# An antibody Fv against a Bacillus SunI-like domain

This site asks a binder to satisfy hydrophobic side chains, exposed backbone and charges of both signs within a small area. The target is the sublancin immunity protein SunI-like PH domain-containing protein from an unclassified Bacillus, and the sequence may be one domain of it. All complexes here are modeled, and all binding outcomes are predictions rather than measurements.

Target: MTVEIMDNEDFIILKWQLSHIEIPKNDILSIKQDDTYAGDPSATVRLGFPYASTDRLLIETRHDKYLVFTNESPKFLRILQTEVK

Starting Fv: VH: DVQLQESGPSLVKPSQTLSLTCSVTGDSVATTQQSWIRKFPGNRLEYMGYVLFRIFISYNPSLKSRISITRDTSKNQYYLDLNSVTTEDTATYYCANKLGEYWGQGTLVTVSA VL: DIVLTQSPATLSVTPGNSVSLSCRASQSVSSDLHWYQQKSHESPRLLIKFATQLVSGIPSRFSGSGSGTDFTLSINSVETEDFGMYFCQQVSKLPYTFGGGTKLEIK

Predicted structure:
């Protein structure tokens, strides 16, 4: 079971079990893969099982850093970079 | 440690396109918000716009018909193109990231016949 | 566009004294206000982010306060290296506008 990552016109959406987090796209400063042991300790929000996957995203926003343990990080980063307006 | 460095011409003629490069080390242009700011004579600063990924691009409305911010992730560089310049575009141009956490040293561009 | 008005335009101070610099926004920017220092021939240096958060590596004599429309940068016991220009920037609504600056100079 992994954190699901989706997006719509205005938001990046994180789903974990029954949790539903919407991050406004305009709040985002960076999205990167994180390869530190047990995840970046500066993260203010942590989602997912840290020992179930070594794939994780660090989403830095104006106010929070989200550490997201997910198998979908490479797919999601490719989607973000291939969309053009 | 993050470093940004502007490069490009110091003199551009009116009606031409001003083109600048920002070279970044210590952080990834592909995944981090990158912006351009300029400082006019007389100490007035103007936010020009930013890019994050291909899908988040925002320009100052006063410039939106003339400005383009693009990137080359293989070189870890991003670019400013400002079309149809006039002498009023004479300024020091800065690249910066993440709402101003790091700035380049700035490059003066003069628009003159 | 949100207009930021900085006052005073010039502030003369003897080193060792404390000063306060004002930034007033034409509409609420919540706490989304940054403070920068810029010395001659240098790029801006971020001092305070989000009204009150001191940036790592900035001396603790700098502090920020305020929210909404009225913001203050305070420098306790000014040192000779503090002289230069100070700018506020709102990061609430695009375009992220700057104030006109306050020049801090030796008295």
């Amino acid at each position: 079971m992994t954190v699901e990552i989706m997006d719509n016109e205005d938001f990046i959406i994180l789903k974990w079990q029954l949790s539903h987090i919407e991050i406004p796209k305009n709040d985002i400063l960076s999205i990167k893969q994180d390869d530190t042991y047990a995840g970046d300790p500066s993260a203010t929000v942590r989602l997912g099982f840290p020992y179930a996957s070594t794939d994780r995203l660090l989403i830095e926003t104006r106010h929070d850093k989200y550490l997201v343990f997910t198998n979908e990080s490479p797919k999601f980063l490719r989607i973000l970079q291939t969309e053009v307006k | 440690d993050v470093q940004l460095q502007e490069s490009g011409p110091s003199l551009v003629k009116p009606s031409q396109t001003l083109s600048l490069t920002c070279s970044v080390t210590g952080d990834s242009v592909a995944t981090t918000q990158q912006s351009w700011i300029r400082k006019f004579p007389g100490n007035r600063l103007e936010y020009m716009g930013y890019v994050l990924f291909r899908i988040f691009i925002s320009y100052n409305p006063s410039l939106k018909s003339r400005i383009s911010i693009t990137r080359d992730t293989s070189k870890n560089q991003y670019y400013l193109d400002l079309n149809s310049v006039t002498t009023e575009d004479t300024a020091t141009y800065y690249c910066a990231n993440k709402l101003g956490e790091y700035w380049g040293q700035g490059t003066l561009v003069t628009v003159s016949a | 566009d949100i207009v930021l008005t900085q006052s005073p335009a010039t502030l003369s101070v003897t080193p060792g004294n404390s000063v306060s610099l004002s930034c007033r926004a034409s509409q609420s920017v919540s706490s989304d206000l940054h403070w920068y220092q810029q010395k001659s021939h240098e790029s801006p240096r971020l001092l305070i982010k989000f009204a009150t958060q001191l940036v790592s590596g900035i001396p603790s004599r700098f502090s920020g306060s305020g929210s909404g429309t009225d913001f203050t940068l305070s420098i306790n016991s000014v040192e000779t290296e503090d002289f230069g220009m100070y700018f506020c920037q709102q990061v609430s609504k695009l375009p992220y506008t700057f104030g006109g600056g306050t020049k801090l100079e030796i008295k």

Binder residues carry H: or L: for the heavy or light chain, and target residues have no prefix. Numbering is sequential along each chain. Each variant is built on the incumbent, the best design so far.

## CDR-H2 and the helical face

The first variant puts leucine in place of H:Phe53, which lies against Ile31, Leu77, Leu80 and Gln81, and valine in place of H:Phe56, which touches Lys25. With these mutations, predicted binding holds about steady, and the incumbent stays. H:Leu53 keeps Ile31 and Gln81, and H:Val56 keeps Lys25, suggesting that smaller hydrophobic groups can serve here.

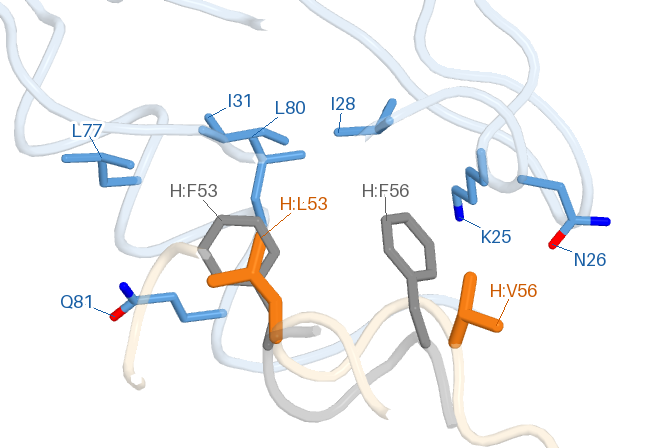
Leucine and valine in place of H:Phe53 and H:Phe56 near Lys25, Ile31 and Gln81, with old side chains gray, new ones orange and target residues blue. Throughout, dashed lines are the polar contacts of just the one model drawn; only those that persist from model to model count as bonds in the text.

Next come glutamate in place of H:Leu52, which rests on Ile28, and serine in place of H:Phe53, the ring between Ile31 and the helix. Here the pair sharply lowers predicted binding and is dropped. No reliable pose emerges, plausibly because charged and small polar groups cover this hydrophobic patch poorly.

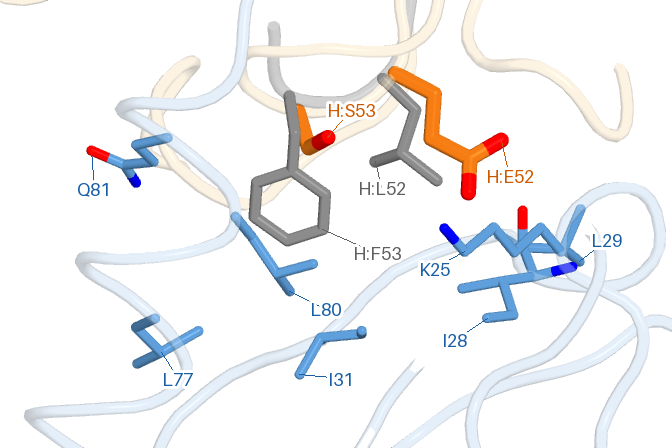
Glutamate and serine in place of H:Leu52 and H:Phe53, laid onto the earlier pose near Ile28, Ile31 and Leu80.

Arginine goes in place of both H:Ile55, which touches Glu83, and L:Ser92, which grazes Arg62. Following these mutations, the binder is expected to bind more tightly, and it becomes the incumbent. H:Arg55 forms a salt bridge with Asp7 despite the nearby positive Lys25, and H:Arg54 gains one with Glu83. L:Arg92 still only grazes Arg62, so the contacts point toward the heavy chain, though neither mutation is tested alone.

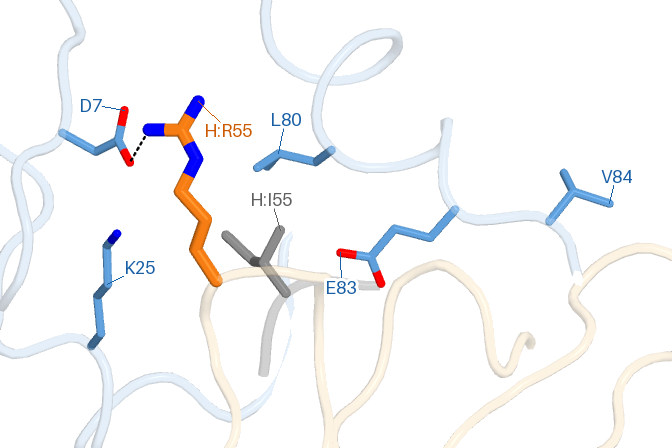
Arginine in place of H:Ile55, near Asp7, Lys25 and Glu83.

## Around Asn26, Leu29 and Arg62

In this incumbent, H:Phe56 contacts Ile12, Lys25, Ile28 and Leu80, while L:Leu94 touches Asn26. The variant has leucine in place of H:Phe56 and phenylalanine in place of L:Leu94. The predicted affinity trails that of the incumbent, which stays. H:Leu56 reaches only Lys25, L:Phe94 finds no stable contact, and H:Tyr50 loses its hydrogen bond to Asn26. Thinner packing at either site could be responsible.

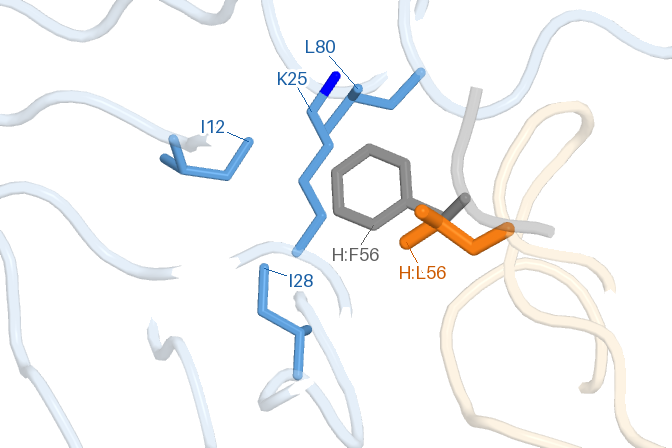
Leucine in place of H:Phe56, with Ile12, Lys25, Ile28 and Leu80.

The next variant puts arginine in place of H:Gln33, which bonds to the backbone of Ile28 and Leu29. It adds aspartate in place of L:Val91, whose backbone bonds to Arg62, and phenylalanine in place of L:Leu94, beside Asn26. The modeled interaction is essentially undisturbed by the three, and none is kept. H:Arg33 retains Leu29 and bonds to the Asn26 backbone, while L:Asp91 forms a salt bridge with Arg62. Losing the L:Tyr96 bond to Arg62 and some packing on Asn26 may offset these gains.

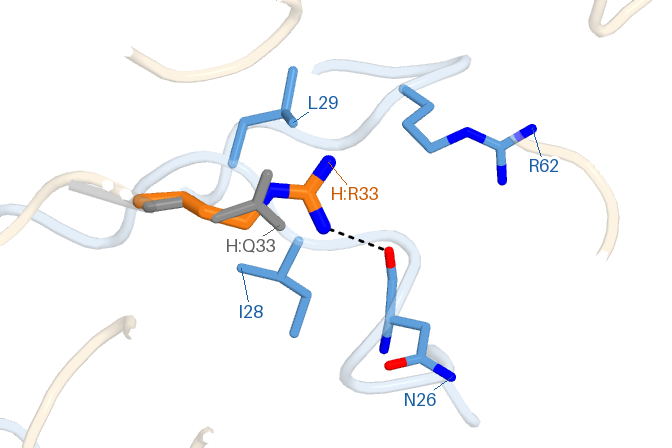
Arginine in place of H:Gln33, near Asn26, Ile28 and Leu29.

Leucine in place of the backbone-binding H:Gln33 now accompanies valine in place of H:Leu99, which touches Leu29, and glutamine in place of L:Tyr96, which bonds to Arg62. For this combination, computed binding is far lower, and the incumbent stands. The model settles on no dependable pose. Removing two side-chain hydrogen bonds while shortening a Leu29 contact may be too much at once.

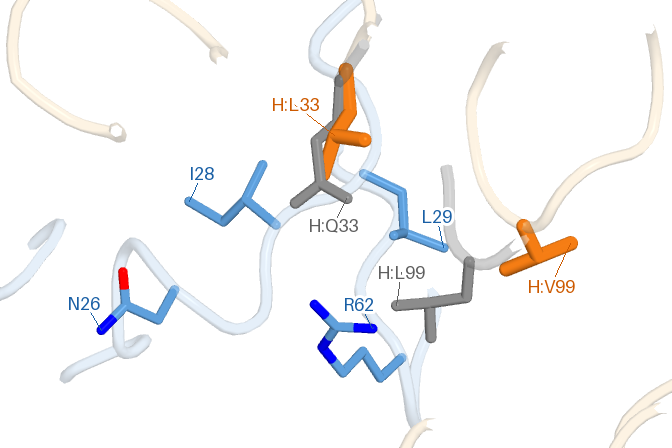
Leucine and valine in place of H:Gln33 and H:Leu99, with Ile28, Leu29 and Arg62.

## Between Ile31 and Leu80

Histidine goes in place of H:Phe53, now against Ile31 and Leu80, and glutamate in place of H:Phe56, against Ile12, Lys25, Ile28 and Leu80. Threonine in place of L:Leu94, at Asn26, completes the variant. With these mutations, predicted binding weakens greatly, and they are discarded. The new heavy-chain residues only skim the target, L:Thr94 has no stable contact, and the salt bridges to Asp7 and Glu83 disappear. The loop probably needs hydrophobic anchors to position its charges.

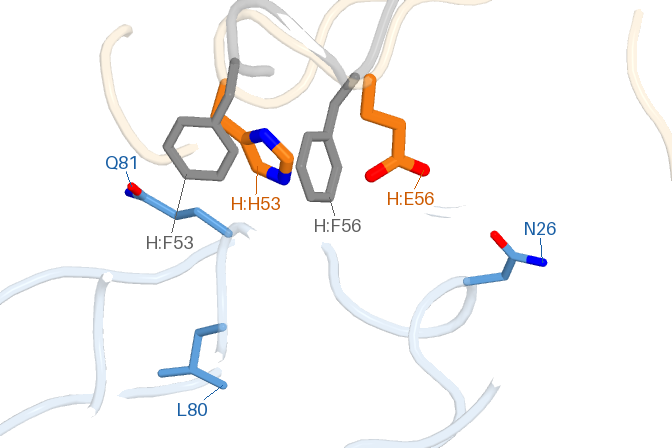
Histidine and glutamate in place of H:Phe53 and H:Phe56 near Asn26, Leu80 and Gln81, with the old binder laid onto the new pose.

Another variant has asparagine in place of H:Thr31, which pairs with the Ile31 backbone and touches Lys32, and proline in place of H:Leu52, on Ile28. Here the mutations lower predicted binding, so the incumbent remains. H:Asn31 keeps the pairing and bonds to Gln81, but H:Pro52 makes no lasting contact. The pose shifts, and H:Phe53 leaves Leu80. Proline may distort the loop, although its effect is not isolated.

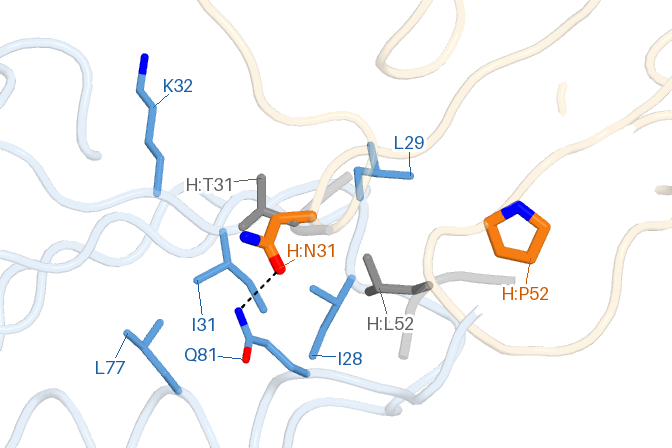
Asparagine and proline in place of H:Thr31 and H:Leu52, near Ile28, Ile31, Lys32 and Gln81.

Tyrosine in place of H:Phe53, on Ile31 and Leu80, is paired with aspartate in place of L:Val91, the backbone partner of Arg62. Following this change, the binder is predicted to bind less tightly and is set aside. H:Tyr53 bonds to the Ile31 backbone and adds Leu77 and Gln81. L:Asp91 trades the backbone bond for a salt bridge, and H:Asp27 loses its bridge to Lys32. These mixed changes do not clearly explain the decline.

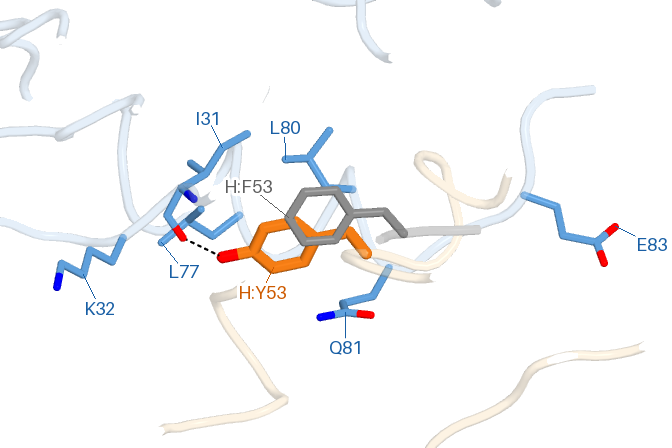
Tyrosine in place of H:Phe53, with Ile31, Leu77, Leu80 and Gln81.

Next are isoleucine in place of H:Leu52, on Ile28, and aspartate in place of H:Phe53, on Ile31 and Leu80. The computed affinity conferred by this pair falls far below that of the incumbent, which stays. No trustworthy pose results. Since isoleucine is a conservative change, a carboxylate facing hydrophobic residues is the likelier cause.

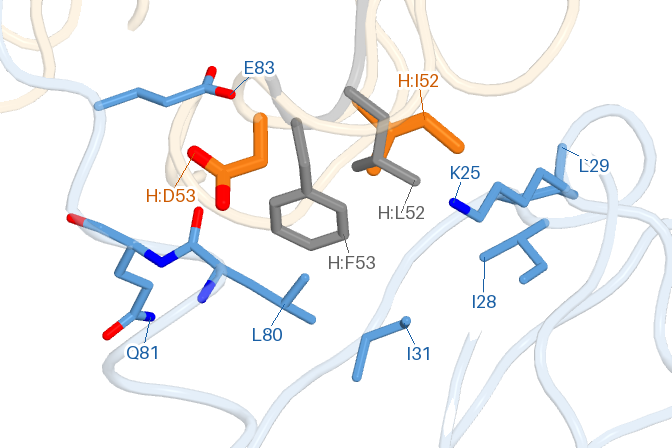
Isoleucine and aspartate in place of H:Leu52 and H:Phe53, laid onto the earlier pose near Ile28, Ile31 and Leu80.

Tyrosine in place of H:Phe53 is then combined with leucine in place of H:Phe56, changing both rings that touch Leu80. Due to these mutations, the modeled interaction is reinforced, and this becomes the incumbent. H:Tyr53 lies against Leu77 and Leu80, and H:Leu56 against Lys25. New hydrogen bonds run from the H:Arg54 backbone to Leu80 and Gln81, and from the H:Arg55 backbone to Lys25. Each mutation appeared earlier in a losing variant, so together they may let the loop seat differently.

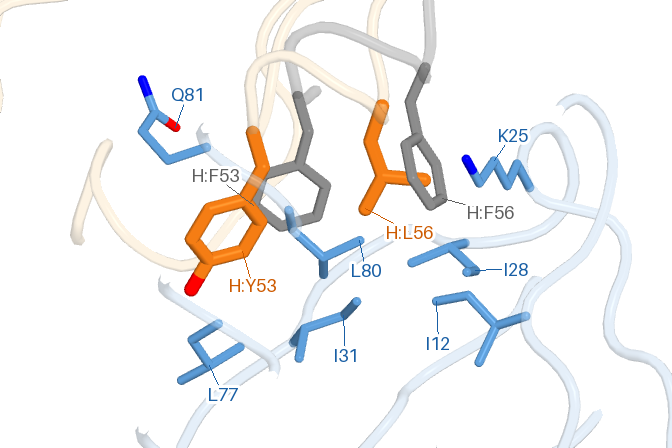
Tyrosine and leucine in place of H:Phe53 and H:Phe56, near Lys25, Leu77 and Leu80.

## The helix end and the Arg62 loop

H:Arg55 now bridges to Asp7, bonds to the backbone of Ile79, Leu80, Thr82 and Glu83, and touches Val84. The variant puts isoleucine in place of H:Arg55 and alanine in place of L:Val91, whose backbone holds Arg62. For this pair, predicted binding is much lower, and neither is kept. There is no credible pose. Isoleucine cannot reproduce arginine's polar network, which likely matters, though alanine may contribute.

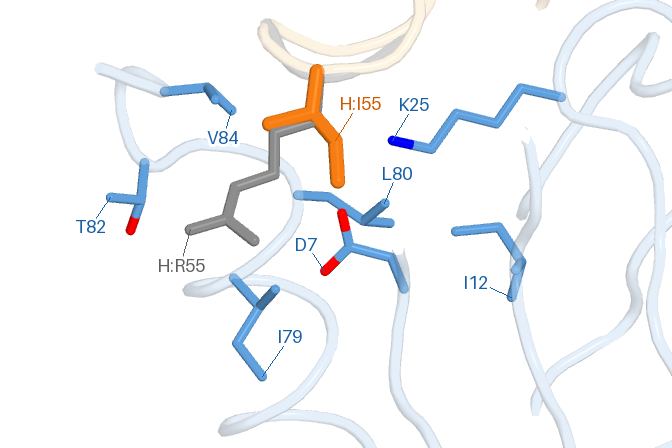
Isoleucine in place of H:Arg55, with Asp7, Ile79, Leu80 and Thr82.

Glutamate goes in place of H:Arg54, which contacts Leu80 through Glu83 and forms a salt bridge with the latter. With it come arginine in place of H:Gln33, at Ile28 and Leu29, and aspartate in place of L:Val91, at Arg62. With all three, predicted binding improves, giving a new incumbent. H:Glu54 loses the salt bridge but keeps its backbone bond to Leu80. H:Arg33 reaches the Asn26 backbone, and L:Asp91 holds Arg62 by both backbone bond and salt bridge. H:Leu52 and H:Leu56 also gain packing on Ile28. The benefit may be collective, since H:Arg33 and L:Asp91 brought no gain in earlier company.

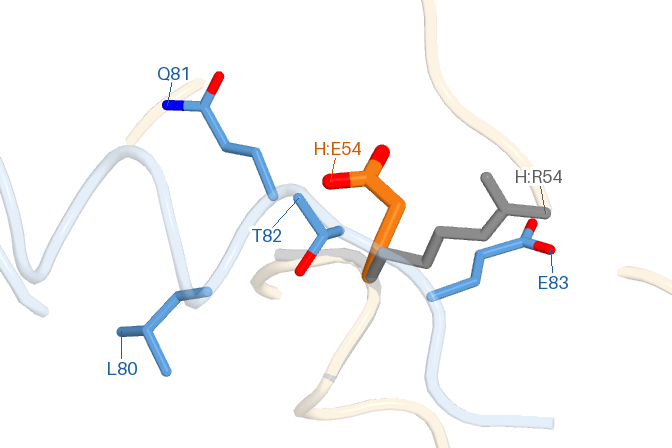
Glutamate in place of H:Arg54, beside Leu80, Gln81, Thr82 and Glu83.

Asparagine in place of H:Tyr53, which spans Ile31, Leu77, Leu80 and Gln81, comes with leucine in place of L:Phe50, which covers Arg62 and His63. Here the mutations lower computed binding and are dropped. H:Asn53 bonds to the backbone of Leu80 and Gln81 but gives up the hydrophobic contacts, and L:Leu50 keeps only His63. The new polar contacts apparently do not repay the lost aromatic packing.

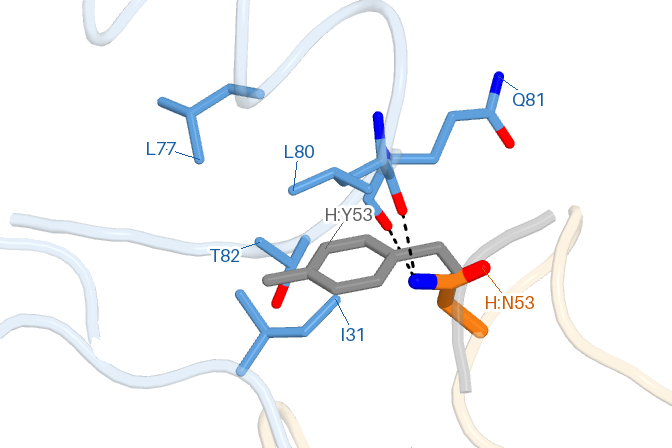
Asparagine in place of H:Tyr53, near Ile31, Leu77, Leu80 and Gln81.

In CDR-H3, arginine goes in place of H:Leu99, which touches Leu29 and Arg62, and leucine in place of H:Gly100, which has no stable contact. Following these mutations, the binder is expected to bind about as tightly as the incumbent, which is retained. H:Arg99 keeps Leu29, bridges to Glu60 and bonds to the backbone of Thr61 and Arg62, while H:Leu100 finds no steady partner. The cost of desolvating arginine, plus packing lost elsewhere, may cancel the gain.

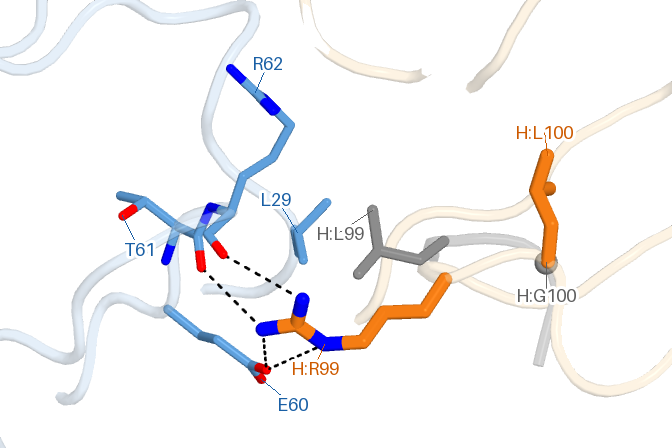
Arginine and leucine in place of H:Leu99 and H:Gly100, with Leu29, Glu60, Thr61 and Arg62.

## The whole interface

The best design carries H:Arg33, H:Tyr53, H:Glu54, H:Arg55, H:Leu56, L:Asp91 and L:Arg92. Its interface is modeled with confidence, and its predicted binding is far better than the starting Fv's.

Best design: VH: DVQLQESGPSLVKPSQTLSLTCSVTGDSVATTRQSWIRKFPGNRLEYMGYVLYERLISYNPSLKSRISITRDTSKNQYYLDLNSVTTEDTATYYCANKLGEYWGQGTLVTVSA VL: DIVLTQSPATLSVTPGNSVSLSCRASQSVSSDLHWYQQKSHESPRLLIKFATQLVSGIPSRFSGSGSGTDFTLSINSVETEDFGMYFCQQDRKLPYTFGGGTKLEIK

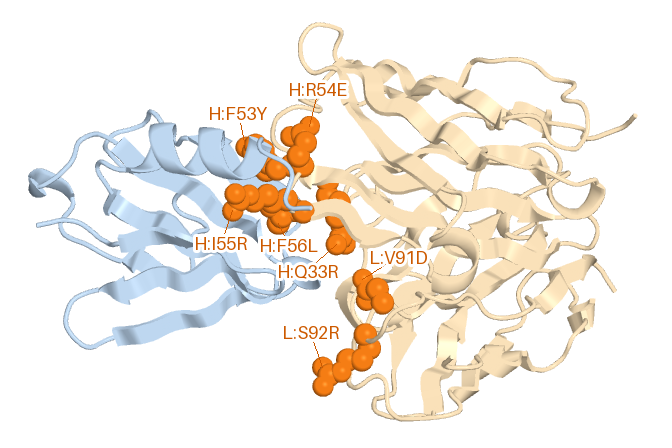
The final complex, with the target pale blue, the binder pale orange and side chains that differ from the start as orange spheres.

The predictions favor a CDR-H2 that covers Ile28, Ile31, Leu77 and Leu80 with hydrophobic groups: leucine at H:52, an aromatic ring at H:53 and a nonpolar residue at H:56, with tyrosine and leucine the best pairing tried at the last two. Arginine at H:55 links Asp7 to the backbone at the helix end, whereas H:54 bonds through its own backbone and can carry either charge.

Elsewhere, the favored design pairs the backbones of H:31 and H:33 with Ile31 and Leu29, and sets H:Lys98 against Glu60. It surrounds Arg62 with L:Asp32, L:Asp91 and the ring of L:Phe50.

The models argue against small polar or acidic residues on the hydrophobic patch, proline at H:52, and stripping polar partners from H:33, H:55 or L:96, although all were tried alongside other mutations. Extra salt bridges do not guarantee better predicted binding, and each mutation is best judged together with its neighbors.